A nanobody against a Flavobacterium thioredoxin domain-containing protein

The target is a thioredoxin domain-containing protein from Flavobacterium, or possibly one domain of it: MKNLKLVVALFLVSFGAFAQTESKVYAVVTKADWCPTCKEHGTRVITEVLPLYKEPVVSILVYDVTDSETKKASSVALESLGIDKEITKRNVTGEIAFINAKTKKIISRISVAKSNEQIKKAFDQAIIKSKLN

The starting nanobody, numbered sequentially along its chain, is: QVQLQESGGGLVQPGGSLRLSCSASGSISSFDLMGWYRQALGKQRELVANITSRGSTNYIDSVKGRFTISRDNAKNMVYLQMNSLKPEDTAVYFCNAIRLGGISNNAFGLYWGQGTQVTVSS

Predicted complex (target, then binder):
């Protein structure tokens, strides 16, 4: 148990020469149980697209706005990462927002209603853009 | 964190059967989805089958009627029964677990096993 934080730190150090901090993207999926776009397309994106993108380059987060309780619970991670204000000022369901982890700014957005190929391209472009800043 | 370990891969002739098992180091009832993905040499990883916490299943078209996913919450196991195997089923098969987030969860999570090789060849 004492070494869990140390193991994580050693992992981060072993990637240090790769400029880890310049290549990280937060992909924040805003969803709600009442959202028609989420119902129609959400399972497909979650199972066919999101699993293709992994730590440490992409962190996937879910902002669930179904009700005040789910919204509060899911905002905890966004607040801890300093991206809650960028996400909450738009508040559109059925959308993936890509955020530069270093600058905390929105890179781009895409609807989950788009095709798998369009969403994959949006991920890939967000990763490329995060490296340029 | 949660560790996933696959077993049951191997070499089998076309038309044969294999059963893949995925053992989790913790309760699988906490995941919204569990499933199997595969990656053939030179190709992108693809979904094969998944199963929700309530037991609903989904399969890609190429395996429907041949593969069956199941879960045993008491044993923290997920299985993939693969029948009528074809050479195009040759791949590394990965167990996956997905936590969507919610009141009891802090963040979305994707968890992977190390993979098990399935080779279908005469």
């Amino acid at each position: 148990m004492k070494n869990l934080k140390l193991v994580v730190a050693l992992f981060l150090v072993s990637f240090g020469a790769f400029a880890q901090t310049e290549s990280k993207v937060y992909a924040v999926v805003t969803k709600a149980d009442w959202c028609p776009t989420c119902k129609e397309h959400g399972t497909r994106v979650i199972t066919e697209v999101l699993p293709l993108y992994k730590e440490p380059v992409v962190s996937i987060l879910v902002y669930d706005v179904t009700d005040s309780e789910t919204k509060k619970a899911s905002s905890v991670a966004l607040e801890s990462l300093g991206i809650d204000k960028e996400i909450t000022k738009r508040n559109v369901t059925g959308e993936i927002a890509f955020i530069n982890a270093k600058t905390k700014k929105i890179i781009s957005r895409i609807s989950v209603a788009k095709s798998n190929e369009q969403i994959k391209k949006a991920f890939d472009q967000a990763i490329i853009k995060s490296k340029l800043n | 964190q949660v560790q996933l370990q696959e077993s049951g891969g191997g070499l089998v002739q076309p038309g044969g059967s294999l059963r893949l098992s995925c053992s989790a180091s913790g309760s699988i009832s906490s995941f919204d989805l569990m499933g199997w993905y595969r990656q053939a040499l030179g190709k992108q990883r693809e979904l094969v089958a998944n199963i929700t916490s309530r037991g609903s299943t989904n399969y890609i078209d190429s395996v429907k009627g041949r593969f069956t996913i199941s879960r045993d919450n008491a044993k923290n196991m997920v299985y993939l029964q693969m029948n009528s195997l074809k050479p195009e089923d040759t791949a590394v098969y990965f167990c996956n677990a997905i936590r969507l987030g919610g009141i009891s969860n802090n963040a979305f999570g994707l968890y992977w096993g190390q993979g098990t090789q399935v080779t279908v060849s005469s």

Every structure and binding outcome here is a prediction from computed models of the complex, and none has been measured.

1. We begin with N106V in the binder's CDR3, where the asparagine only grazes the target's A77. The swap is predicted to be neutral. Valine finds no lasting partner, so its greasier side chain apparently has nothing to bury against. The starting sequence remains our working design.

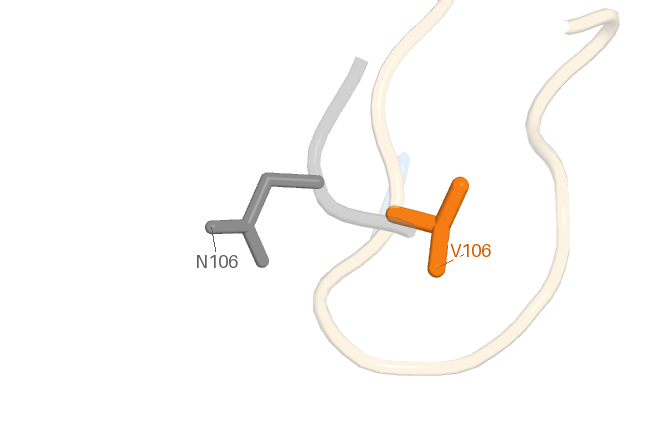
N106V has no target residue near enough to draw; close-ups show old side chains in gray, new ones in orange and target residues in blue. These views use one predicted model apiece and draw its polar contacts as dashes; only those that persist from model to model count as bonds in the text.

2. Also in CDR3, I103K replaces an isoleucine that rests against the target's E69. This scores above the start and becomes the working design. The binder shifts its pose, and the lysine brushes D67 and T70 on the target. A positive charge plausibly suits this acidic patch, although such light contacts leave the explanation uncertain.

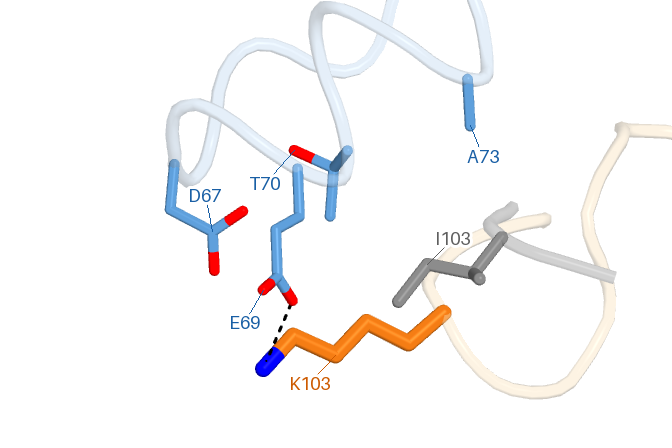
I103K is shown with target residues D67, E69, T70 and A73.

3. Now take L110F, near the end of CDR3, where leucine makes only a glancing contact with the target's P51. The swap is predicted to be beneficial, and we keep it. The ring lies against the target's I46, L50, P51 and I60, while the binder's R45 gains a hydrogen bond to the P51 backbone. Phenylalanine seems to fill a hydrophobic space between helix and strand that leaves leucine short.

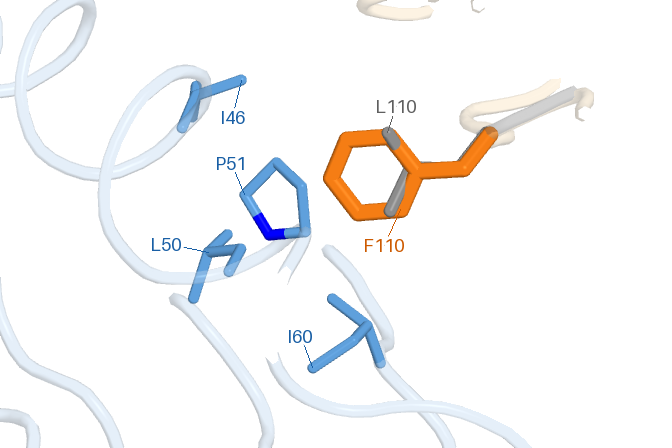
L110F is shown with target residues I46, L50, P51 and I60.

4. F108Q/F110L changes two CDR3 rings together. F108 sits on the target's strand at I60 and V62, and F110 covers the patch we have just seen. The pair scores far below the working design and is dropped. The pose moves, glutamine merely skims the target's I60 and L61, and leucine retains only L50 and I60. New polar contacts elsewhere in CDR3 apparently cannot make up for the lost hydrophobic cover, though we cannot divide the cost between the swaps.

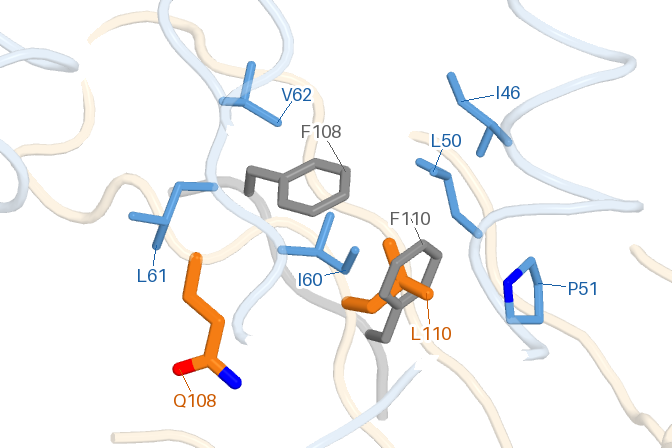
F108Q/F110L is shown with target residues I46, L50, P51, I60, L61 and V62.

5. We move to CDR2 for N58K, at an asparagine with no regular partner on the target. The prediction is neutral, so N58 stays. Lysine does form a salt bridge with the target's E48, but an exposed ion pair may earn little more than it costs to pull its charges from water.

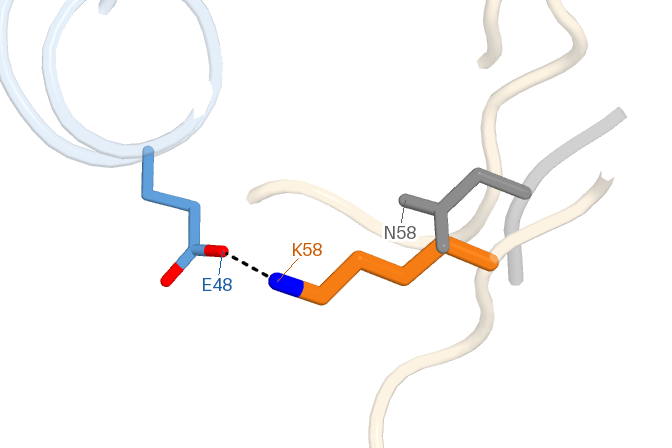
N58K is shown with target residue E48.

6. Back in CDR3, I98F puts a ring in place of an isoleucine that leans on I46 in the target's helix. This is predicted to be strongly deleterious, and we leave it behind. The ring still reaches I46, but the binder's L100 loses that residue, F110 loses I60, and R45 loses its hydrogen bond to P51. The extra bulk probably pushes neighboring side chains off the target.

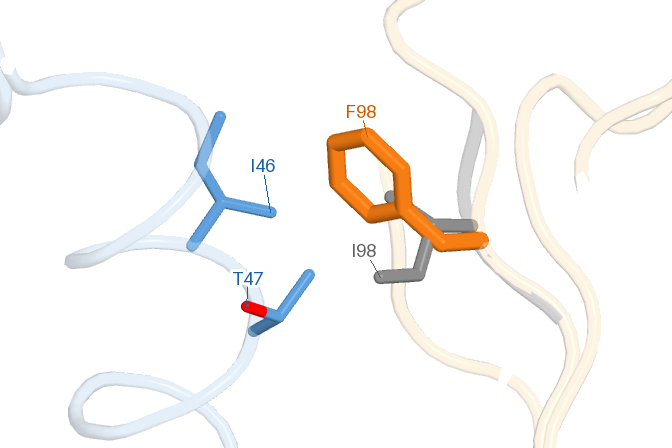
I98F is shown with target residues I46 and T47.

7. In CDR1, L33F replaces a leucine that just reaches the target's T47. It scores above the working design and is carried forward. Phenylalanine settles against the target's T43 and T47, the binder's I98 picks up T47, and K103 picks up T70, although R45 gives up its hydrogen bond. There seems to be room here for a broad side chain to cover the helix surface.

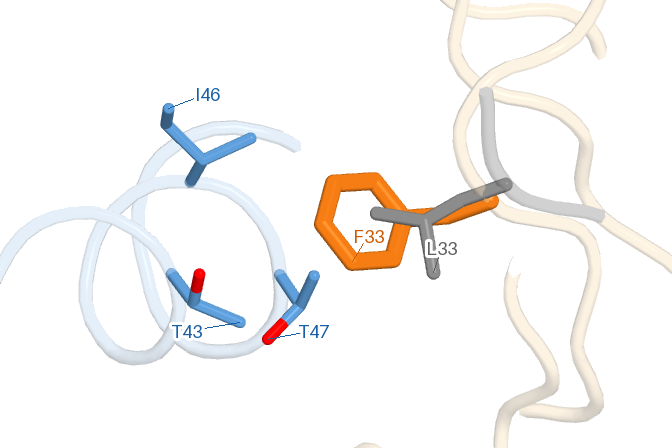
L33F is shown with target residues T43, I46 and T47.

8. L100F/K103H alters two CDR3 positions. L100 touches the target's I46, while K103 by now forms salt bridges with D67 and E69 and rests on T70. Together the swaps are predicted to be deleterious, and neither is kept. F100 holds on to I46, and histidine hydrogen-bonds to D67 and lies against E69 and T70. The lost salt bridges might matter, but so might the larger residue at 100, and this step cannot separate them.

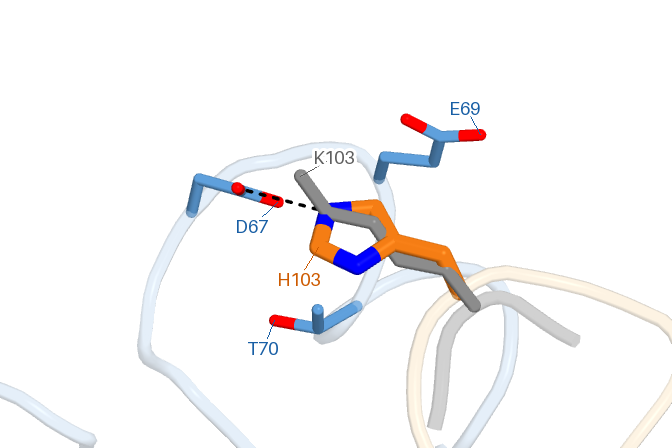
K103H, from the pair L100F/K103H, is shown with target residues D67, E69 and T70.

9. F33A trims the CDR1 ring that covers the target's T43 and T47 down to a methyl group. The result scores far below the working design, so F33 stays. Alanine holds no contact with the target, and the return of the binder's R45 hydrogen bond does not compensate. Phenylalanine, leucine and alanine together suggest that position 33 needs enough bulk to reach the helix.

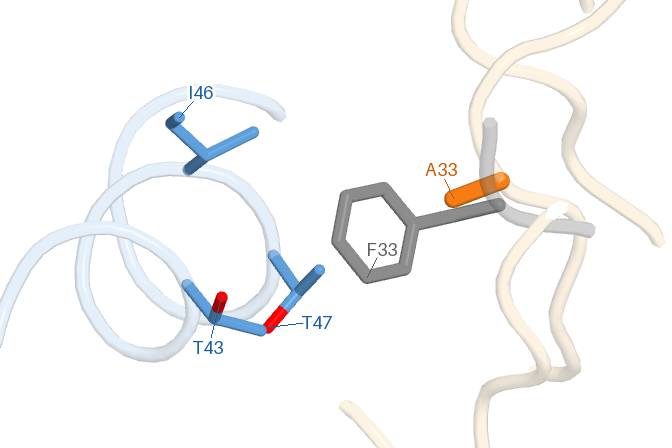
F33A is shown with target residues T43, I46 and T47.

10. With I98R, a long, charged side chain replaces the isoleucine lying against the target's I46 and T47. The predicted effect is strongly deleterious, and the swap is discarded. The modeling yields no trustworthy placement for this binder, so we cannot read off new contacts. Arginine is presumably both too large and too costly to bury against this uncharged stretch of helix.

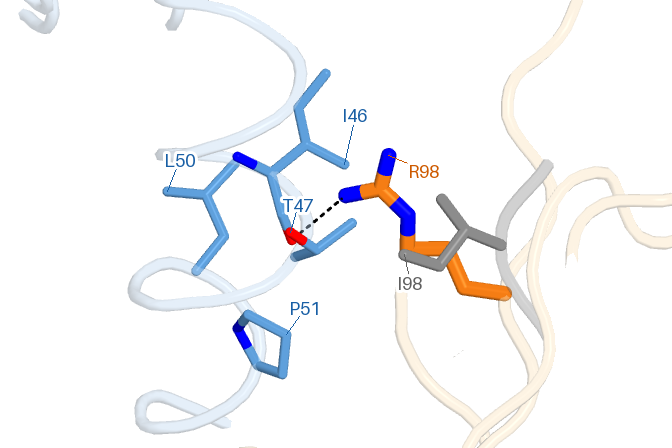
I98R is shown with target residues I46, T47, L50 and P51.

11. I98L/F108Y makes two conservative swaps, one where the binder meets the target's I46 and T47, the other where it meets I60 and V62. This variant scores below the working design and is set aside. Both new residues keep those partners, and tyrosine adds L50. However, the binder's F110 loses L50 and I60, and Y37 no longer rests against T47. Small changes of shape may unsettle the hydrophobic cluster, though either swap could be responsible.

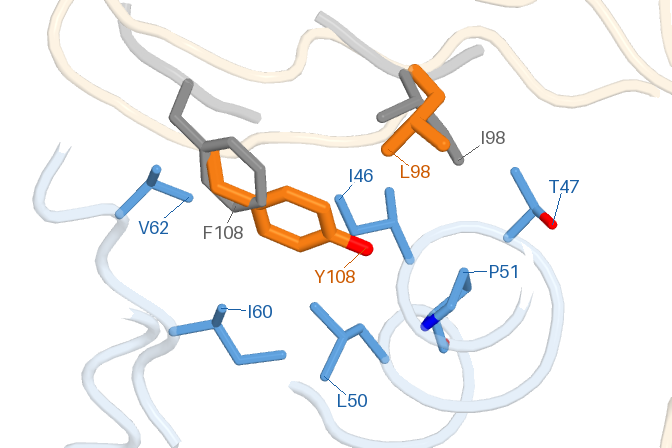
I98L/F108Y is shown with target residues I46, T47, L50, P51, I60 and V62.

12. Next is N106I, at a CDR3 asparagine that currently has no persistent contact with the target. It scores about level with the working design and is not adopted. Like valine in step 1, isoleucine finds no partner, which suggests that hydrophobicity alone does not bring this part of the loop onto the target.

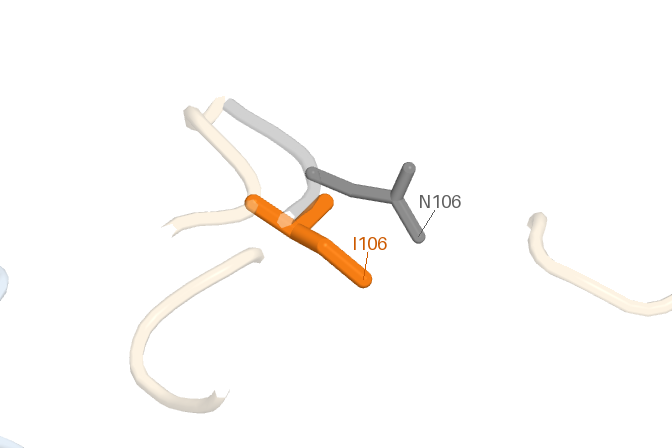
N106I is shown, with no target residue near enough to draw.

13. G102N/N106I pairs that same swap with a change at a CDR3 glycine, and neither old residue stays in touch with the target. The combination is predicted to be strongly beneficial and becomes the working design. N102 only grazes the target's V62, but I106 now nestles among L61, V62, S74, A77 and L78, between the strand and a second helix. Backbone hydrogen bonds join the binder's I106 to V62 and its F108 to I60, much as if the loop were extending the target's sheet. A few contacts go, including the binder's K103 salt bridge to D67. Since N106I alone is neutral, replacing the flexible glycine may favor a loop shape that lets isoleucine dock. We have no result for G102N alone, so the credit stays with the pair.

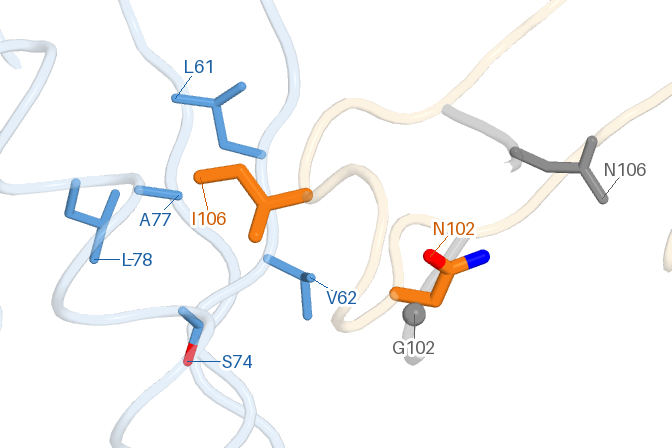
G102N/N106I is shown with target residues L61, V62, S74, A77 and L78.

14. F108T takes a ring that now spans the target's L50, I60, L61 and V62, with its backbone bonded to I60, and substitutes a small polar residue. It scores far below the working design, and we retain F108. Threonine makes only faint contact with I60 and V62. The binder's I106 also loses L61, L78 and its backbone bond to V62, so the ring probably anchors this whole stretch of the loop.

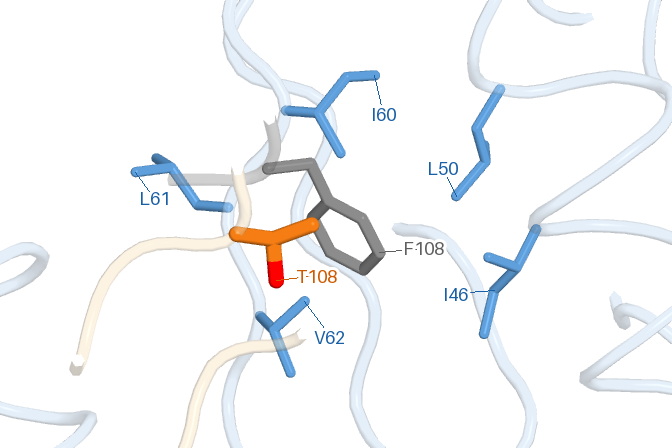
F108T is shown with target residues I46, L50, I60, L61 and V62.

15. K103I restores the starting residue in place of a lysine that is salt-bridged to the target's E69. This time the prediction is neutral, and lysine stays. Isoleucine rests against the target's T70 and A73, perhaps trading the ion pair for packing of similar worth. The advantage of lysine in step 2 thus seems to depend on the rest of the loop and its pose.

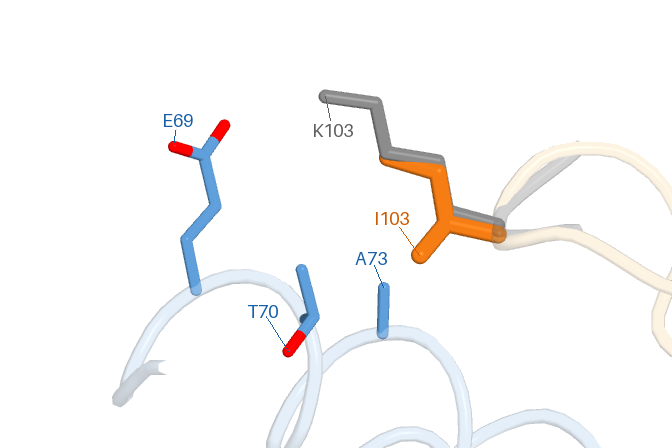
K103I is shown with target residues E69, T70 and A73.

16. I106Y brings an aromatic residue to the spot where isoleucine sits among the target's L61, V62, S74, A77 and L78. The swap is predicted to be deleterious and is not carried forward. Tyrosine lies against V62, D64, A73 and S74 instead, giving up L61, A77, L78 and the backbone bond to V62. The ring appears too large for the recess and settles beside it.

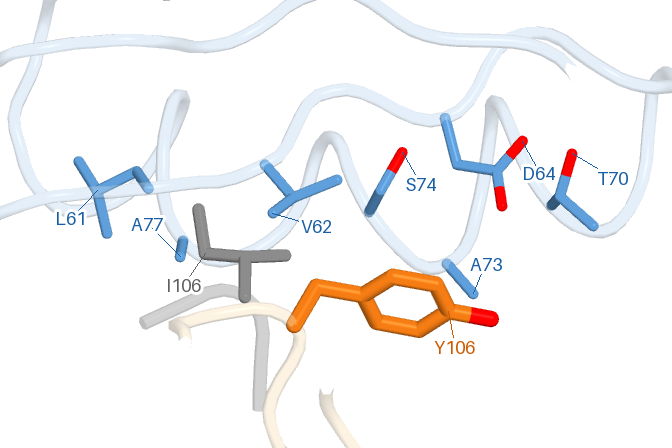
I106Y is shown with target residues L61, V62, D64, T70, A73, S74 and A77.

17. I106W replaces the same isoleucine, with the same strand and helix partners, by a double ring. This scores far below the working design, so I106 remains. Tryptophan touches only the target's V62, D64 and S74, and the backbone bonds from binder positions 106 and 108 both disappear. Its greater bulk probably pries the loop off the strand, and renewed contacts from the binder's K103 do not offset that.

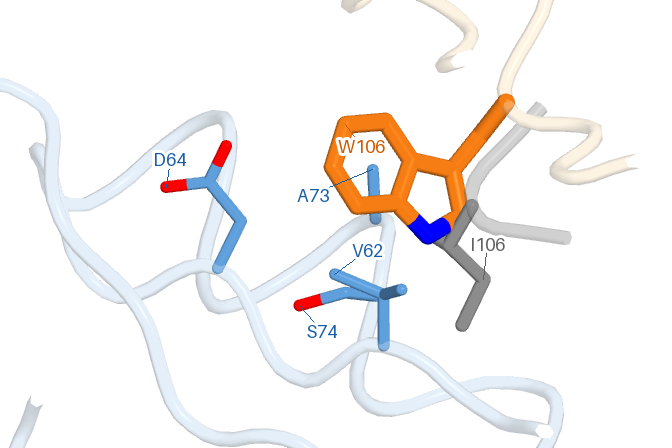
I106W is shown with target residues V62, D64, A73 and S74.

18. I98P puts proline near the base of CDR3, where isoleucine meets the target's I46 and T47. The swap is predicted to be strongly deleterious and is dropped. Proline falls out of contact with the target, while the binder's L100 loses I46 and I106 no longer lies against V62. With its short reach, constrained backbone and missing amide hydrogen, proline likely distorts the loop as well as leaving a gap.

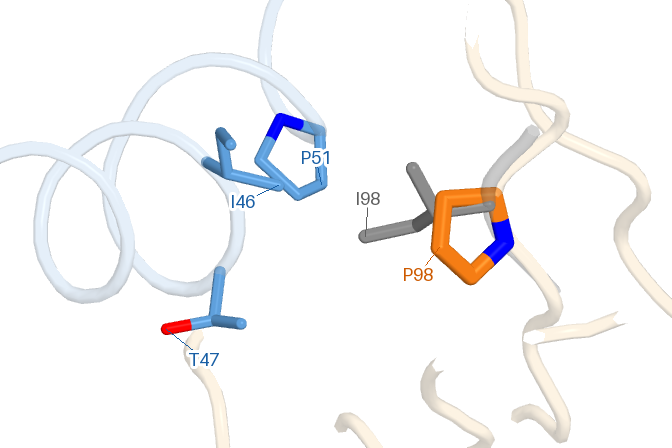
I98P is shown with target residues I46, T47 and P51.

The best design is therefore the one from step 13, which carries L33F/G102N/I103K/N106I/L110F. It scores far above the start, and its interface is modeled with confidence. Its sequence is: QVQLQESGGGLVQPGGSLRLSCSASGSISSFDFMGWYRQALGKQRELVANITSRGSTNYIDSVKGRFTISRDNAKNMVYLQMNSLKPEDTAVYFCNAIRLGNKSNIAFGFYWGQGTQVTVSS

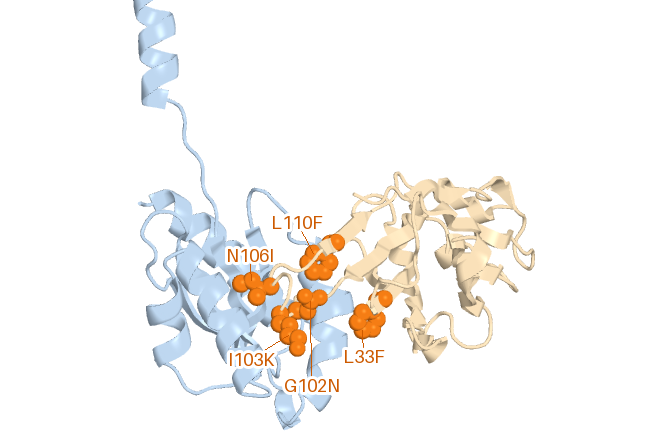
The final complex shows the target in pale blue and the binder in pale orange, with side chains that differ from the start as orange spheres.

So what does this target want? The predictions favor closely fitted hydrophobic side chains across its two helices and the strand between them. On the binder, that means phenylalanine at 33 over the target's T43, I46 and T47, and phenylalanines at 108 and 110 over the patch around L50, P51 and I60. It means isoleucine at 98 against I46 and T47, with L100 alongside. It also means isoleucine at 106, accompanied by N102, filling the recess by L61, A77 and L78 while the loop's backbone pairs with the strand. The framework's Y37, Q44, L47 and W112 add modeled contacts, though none is varied here.

Charge appears to matter less, since position 103 ultimately accepts lysine or isoleucine, and a salt bridge from 58 brings no clear predicted gain. The predictions argue against small residues at 33 or 108, large rings at 106, and phenylalanine, arginine or proline at 98. They favor a ring where there is open surface to cover, and a compact, branched side chain where the fit is already close.